Biochemist: The target is the C-terminal region of a GreA/GreB transcription elongation factor from Prosthecobacter: MNKILYYDRVHLRALQEAELPVDERELIIQIVPNYEADVLSGRISADAPLAKAVLHRRQGDVVTVRTRDQSIPMRILDVEKSRAAG

The starting binder is a nanobody: QVQLVESGGGLVQAEGSLRLSCLVSGDVLFWFALGWYRQAPGKQREFVARIKTTGKIGYADSVRGRFTISKDNSKKTLYLQMGSLQPEDTAVYYCRLNTLEAYWGQGTQVTVSS

Where do they meet?

Structural biologist: The site combines hydrophobic target residues, including Leu27, Val39, Leu40 and Leu50, with acidic loops around Asp23, Glu24 and Asp69. Numbering is sequential along each chain. All structures and outcomes here are computed predictions, not laboratory measurements.

Biochemist: The first step gives the binder's CDR1 tyrosine in place of Val28 and alanine in place of Trp31. What happens?

Structural biologist: Both original residues touch target Val39, and Trp31 also hydrogen-bonds to its backbone and rests against Leu40. The pair is predicted to weaken binding. Tyr28 reaches both target residues, but Ala31 hardly meets either, so the missing ring may be the cost.

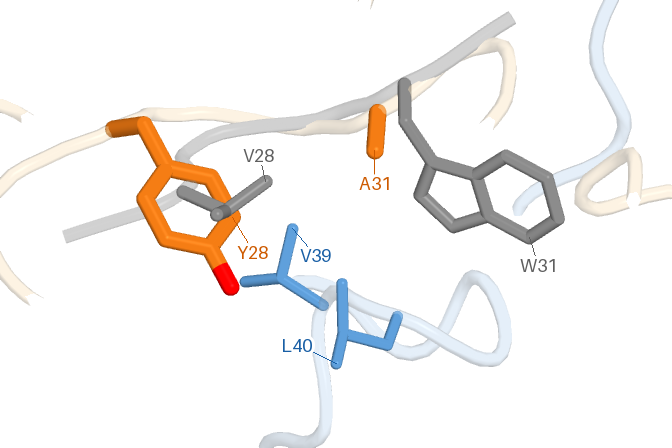
Binder Val28 and Trp31 (old, gray) become tyrosine and alanine (new, orange) beside target Val39 and Leu40 (blue). Here and below, any dashes link polar atoms that lie close in one sampled model; the text counts only contacts that most of the models share.

Biochemist: What about isoleucine in place of Phe30, with asparagine in place of Leu100?

Structural biologist: Phe30 in CDR1 lies against target Leu27, Leu50 and Met74, and Leu100 in CDR3 against Ile72. Predicted binding weakens. Asn100 adds hydrogen bonds to target Thr67 and Gln70, while Ile30 touches only Leu50 and Thr67. Perhaps the new bonds cannot repay the lost aromatic packing.

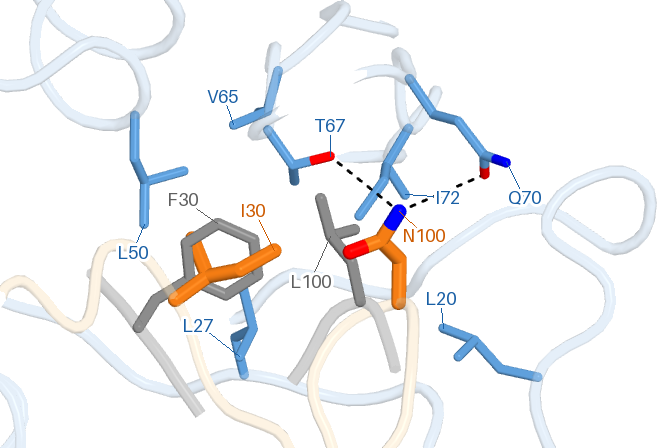
Isoleucine replaces Phe30 and asparagine replaces Leu100, with target Leu27, Leu50, Thr67 and Gln70.

Biochemist: And valine in place of Trp31, with aspartate in place of Thr53?

Structural biologist: Trp31 covers target Val39 and Leu40; Thr53 in CDR2 touches target Leu27 and hydrogen-bonds to the Ile28 backbone. This is predicted to weaken binding. Asp53 keeps those contacts, whereas Val31 only grazes the surface, suggesting it is too short.

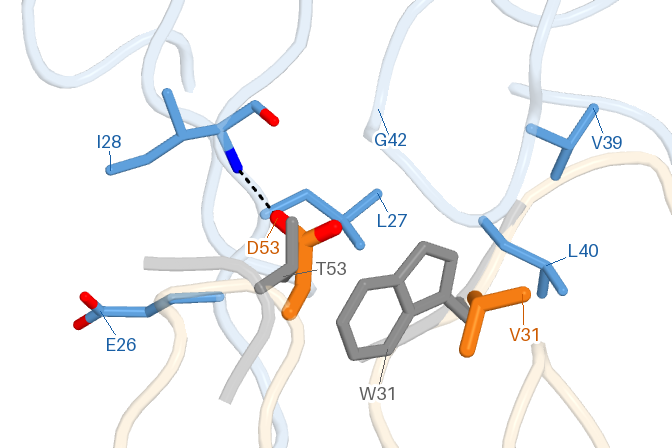
Valine replaces Trp31 and aspartate replaces Thr53, with target Leu27, Ile28, Val39 and Leu40.

Biochemist: Proline in place of Leu34, and alanine in place of Thr53?

Structural biologist: Leu34 in CDR1 just brushes target Leu40, while Thr53 meets Leu27 and Ile28. Binding is predicted to weaken greatly, and no reliable arrangement of the complex emerges. Proline might distort the backbone, but there are no contacts to judge by.

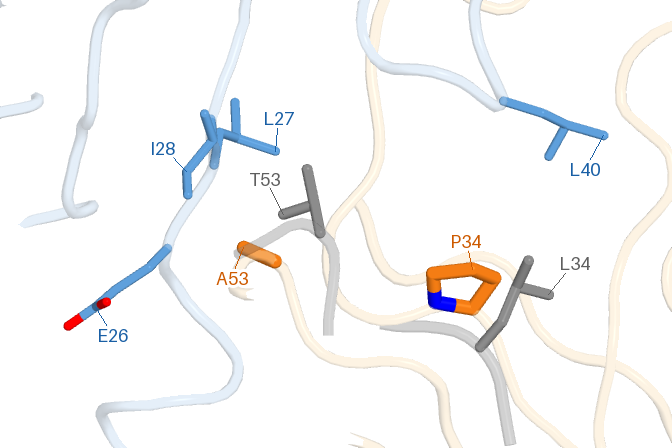
Proline replaces Leu34 and alanine replaces Thr53, with target Leu27, Ile28 and Leu40.

Biochemist: What does isoleucine in place of Trp31 do alone?

Structural biologist: It removes the ring lying over target Val39 and Leu40, and is predicted to weaken binding. Ile31 retains Leu40 but loses both the packing and the hydrogen bond at Val39. Hydrophobicity alone seems insufficient: tryptophan also offers breadth and an NH donor.

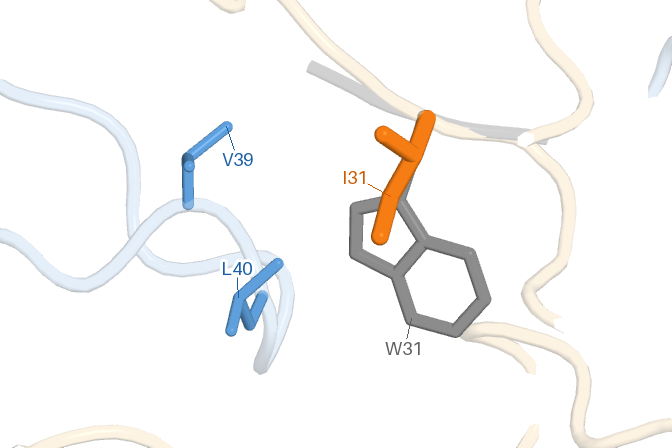
Isoleucine replaces Trp31, with target Val39 and Leu40.

Biochemist: Next, proline in place of Ala33 and glutamine in place of Ala102?

Structural biologist: Ala33 in CDR1 touches target Glu24; Ala102 in CDR3 has no consistent partner. Predicted binding weakens sharply. The binder cannot be placed with confidence, so backbone strain from proline is only a guess.

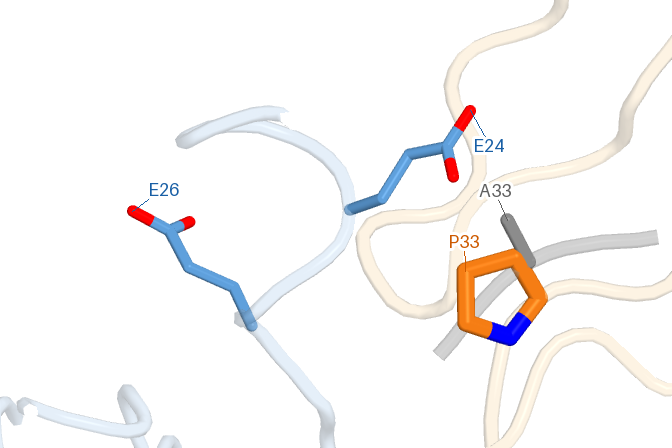
Proline replaces Ala33, with target Glu24 and Glu26.

Biochemist: How about leucine in place of Phe32, with threonine in place of Glu101?

Structural biologist: Phe32 in CDR1 touches target Ala14, Leu20 and Glu24 through Leu27; Glu101 in CDR3 makes no lasting contact. This step is predicted to strengthen binding, and both changes carry forward. Leu32 touches just target Arg25 through Leu27, and Thr101 skims Thr67 and Asp69. Nearby, binder Phe30 trades target Met74 for Val65 and Trp31 gains a hydrogen bond to the Leu40 backbone, though Lys52 loses its salt bridge to Asp23. Leucine may let its neighbors settle, or removing glutamate may ease repulsion from target Asp69.

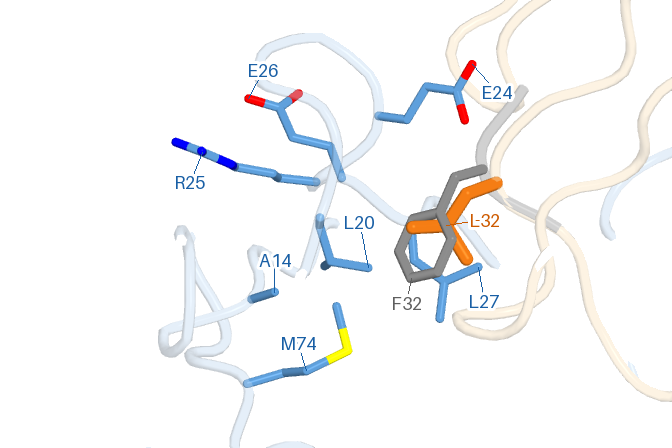
Leucine replaces Phe32, with target Ala14, Leu20 and Glu24 through Leu27.

Biochemist: On that design, glycine in place of Leu100?

Structural biologist: Leu100 now contacts target Leu20, Val65, Thr67 and Ile72. Removing its side chain is predicted to strengthen binding, giving a new best design so far. The Gly100 backbone hydrogen-bonds to target Gln70, and binder Phe30 gains target Thr67. Glycine's flexibility probably lets CDR3 fit this loop more closely.

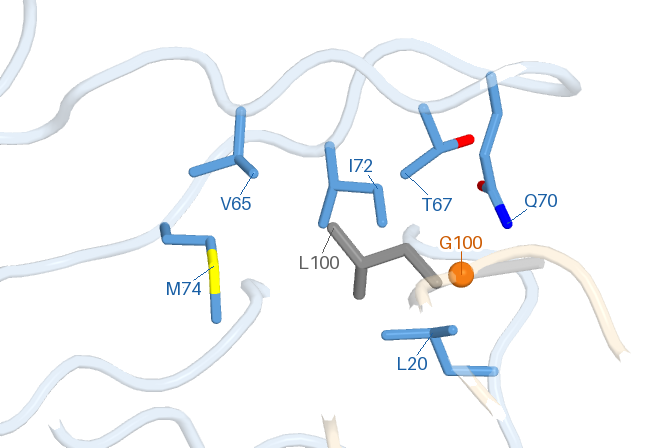
Glycine replaces Leu100, with target Leu20, Val65, Thr67, Gln70 and Ile72.

Biochemist: Then isoleucine in place of Trp31, with phenylalanine in place of Leu32?

Structural biologist: Trp31 hydrogen-bonds to the backbones of target Val39 and Leu40, and Leu32 touches Leu20 and Leu27. The prediction is weaker binding. Phe32 touches more of the target, but Ile31 keeps only Leu40, likely repeating its earlier cost.

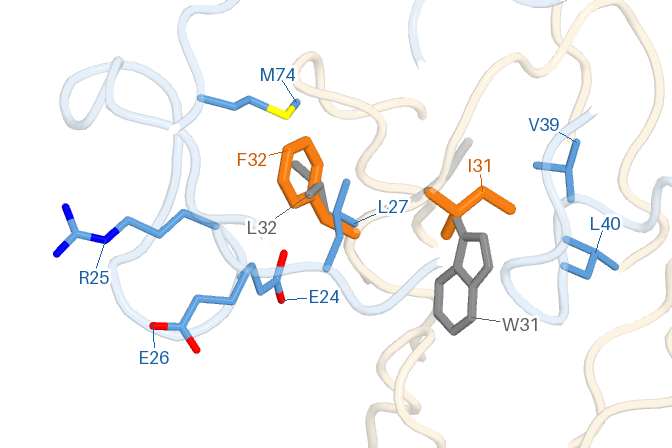
Isoleucine replaces Trp31 and phenylalanine replaces Leu32, with target Leu27, Val39, Leu40 and Met74.

Biochemist: Histidine in place of Arg96?

Structural biologist: Arg96 in CDR3 forms a salt bridge with target Glu24. Predicted binding is about unchanged, and arginine stays. His96 scarcely reaches Glu24, so that bridge appears dispensable, perhaps because binder Arg50 and Asn98 also engage the glutamate.

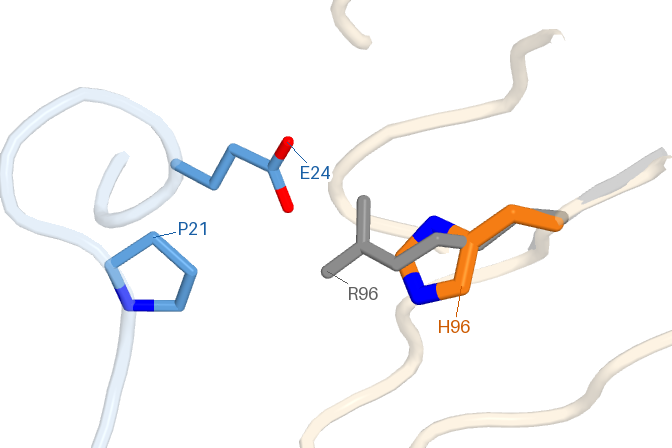
Histidine replaces Arg96, with target Pro21 and Glu24.

Biochemist: What of lysine in place of both Thr54 and Thr101?

Structural biologist: Thr54 in CDR2 rests on target Glu26 and Ile28, while Thr101 now hydrogen-bonds to the side chain and backbone of target Asp69. Together the changes are predicted to weaken binding. The lysines form salt bridges with Glu26 and Asp69, but Thr101's hydrogen bonds vanish, as does Gly100's. Close fit may matter more here than complementary charge.

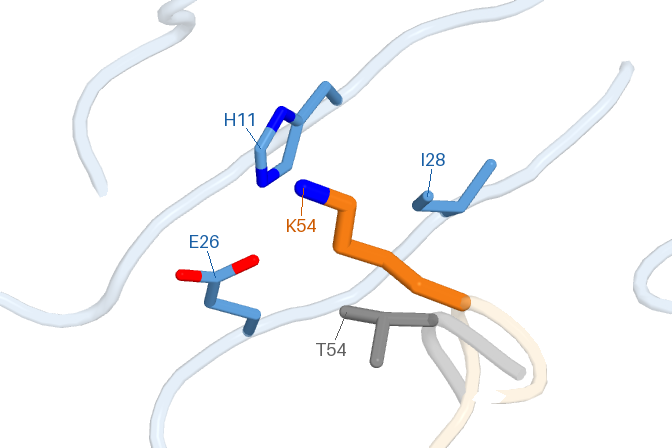
Lysine replaces Thr54, with target His11, Glu26 and Ile28.

Biochemist: Phenylalanine in place of Thr53, and tryptophan in place of Tyr103?

Structural biologist: Thr53 touches target Leu27, and Tyr103 in CDR3 touches target Arg68. A large weakening of binding is predicted. Trp103 keeps Arg68, and Phe53 adds target Ile28, Ile29 and Gly42. The contacts don't explain the loss, though crowding is possible.

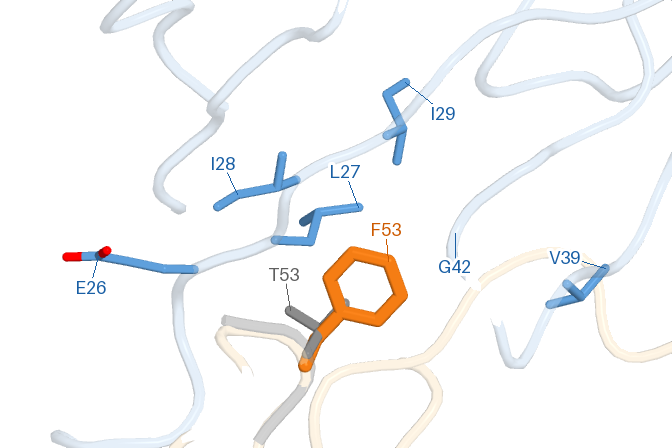
Phenylalanine replaces Thr53, with target Leu27, Ile28, Ile29 and Gly42.

Biochemist: And tyrosine in place of Phe30, with phenylalanine in place of Lys52?

Structural biologist: Phe30 nestles among target Leu27, Leu50, Val65 and Thr67; Lys52 in CDR2 hydrogen-bonds to the target's Asp23 backbone. Binding is expected to weaken. Tyr30 exchanges Thr67 for a hydrogen bond to the target's Arg66 backbone, and Phe52 lies against Asp23 and Glu24. Either a hydroxyl in a greasy patch or a nonpolar ring beside acids could be responsible.

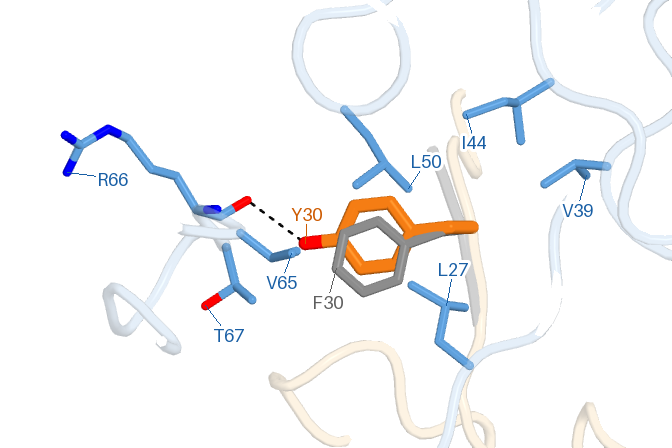
Tyrosine replaces Phe30, with target Leu27, Leu50, Val65, Arg66 and Thr67.

Biochemist: Serine in place of Lys52, with asparagine in place of Thr53?

Structural biologist: The originals contact target Asp23 and Leu27, respectively. Predicted binding stays roughly level, so neither change is kept. Ser52 nearly loses Asp23, while Asn53 keeps Leu27 and hydrogen-bonds to the target's Ile28 backbone. The loss and gain may cancel.

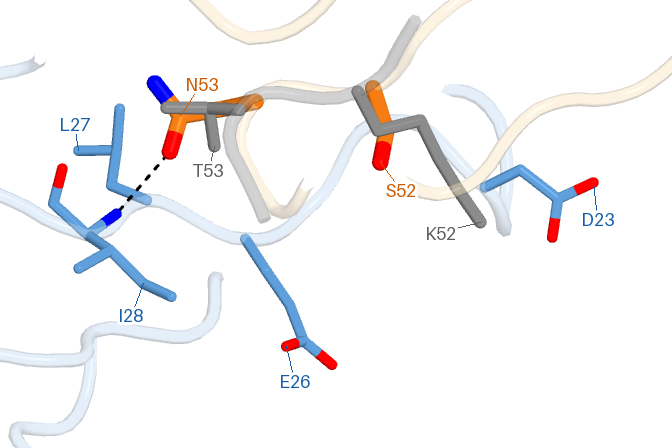
Serine replaces Lys52 and asparagine replaces Thr53, with target Asp23, Leu27 and Ile28.

Biochemist: What about aspartate in place of Leu29 and serine in place of Thr53?

Structural biologist: Leu29 in CDR1 only grazes target Val39 and Ile44, and Thr53 sits against Leu27. The pair is predicted to strengthen binding and joins the best design so far. Asp29 touches target Ala48; Ser53 keeps Leu27 and restores the hydrogen bond to the Ile28 backbone. Either could help, although Asn53 made that bond without a net gain.

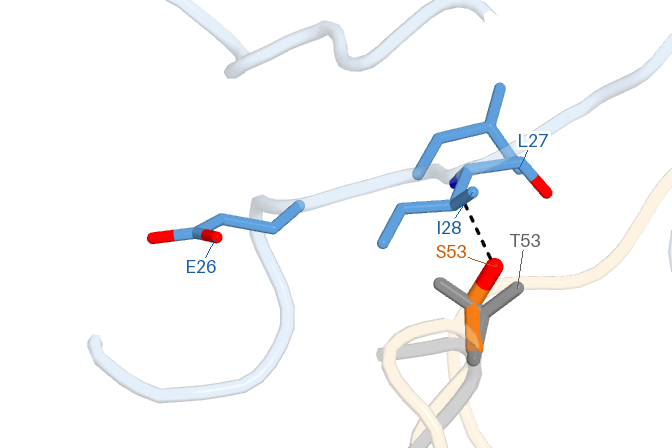
Serine replaces Thr53, with target Glu26, Leu27 and Ile28.

Biochemist: Arginine in place of Trp31, and phenylalanine in place of Ser53?

Structural biologist: Trp31 engages target Val39 and Leu40, and Ser53 engages Leu27 and Ile28. This is predicted to weaken binding severely, leaving no trustworthy model of the complex. Losing the indole while adding bulk at 53 plausibly combines two liabilities.

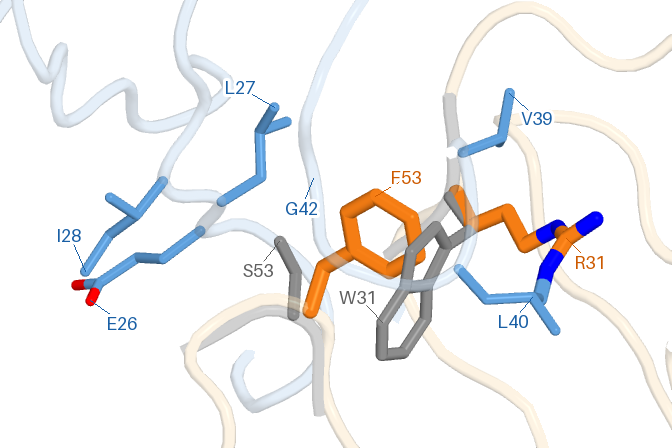
Arginine replaces Trp31 and phenylalanine replaces Ser53, with target Leu27, Ile28, Val39 and Leu40.

Biochemist: Which design comes out best overall?

Structural biologist: The one carrying Asp29, Leu32, Ser53, Gly100 and Thr101. Its interface is confidently modelled, and its predicted binding is far stronger than at the start: QVQLVESGGGLVQAEGSLRLSCLVSGDVDFWLALGWYRQAPGKQREFVARIKSTGKIGYADSVRGRFTISKDNSKKTLYLQMGSLQPEDTAVYYCRLNTGTAYWGQGTQVTVSS

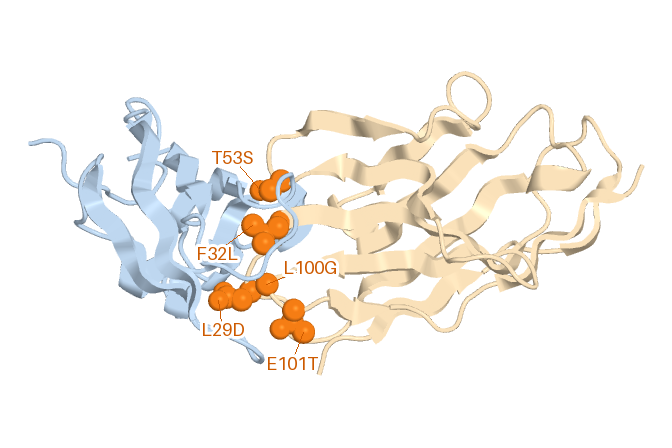
The final complex shows the target in pale blue, the binder in pale orange and changed side chains as orange spheres.

Biochemist: So what does this target want from a binder?

Structural biologist: The predictions favor a hydrophobic CDR1: Phe30 against target Leu27, Leu50 and Val65, Leu32 against Leu20 and Leu27, and Trp31 over Val39 and Leu40. The case for tryptophan is clearest, since replacing it alone is predicted to weaken binding. They also favor a small polar residue at binder position 53, bonding to the target's Ile28 backbone, and flexible Gly100 beside Thr101, bonding to target Gln70 and Asp69. Binder Arg50 and Asn98 meet the acidic patch at target Glu24, where Arg96 seems replaceable.

The predictions argue against giving up Trp31. They also disfavor proline at binder positions 33 or 34, phenylalanine at 52 or 53, isoleucine or tyrosine at 30, and lysines at 54 and 101, although each of those warnings rests on paired changes.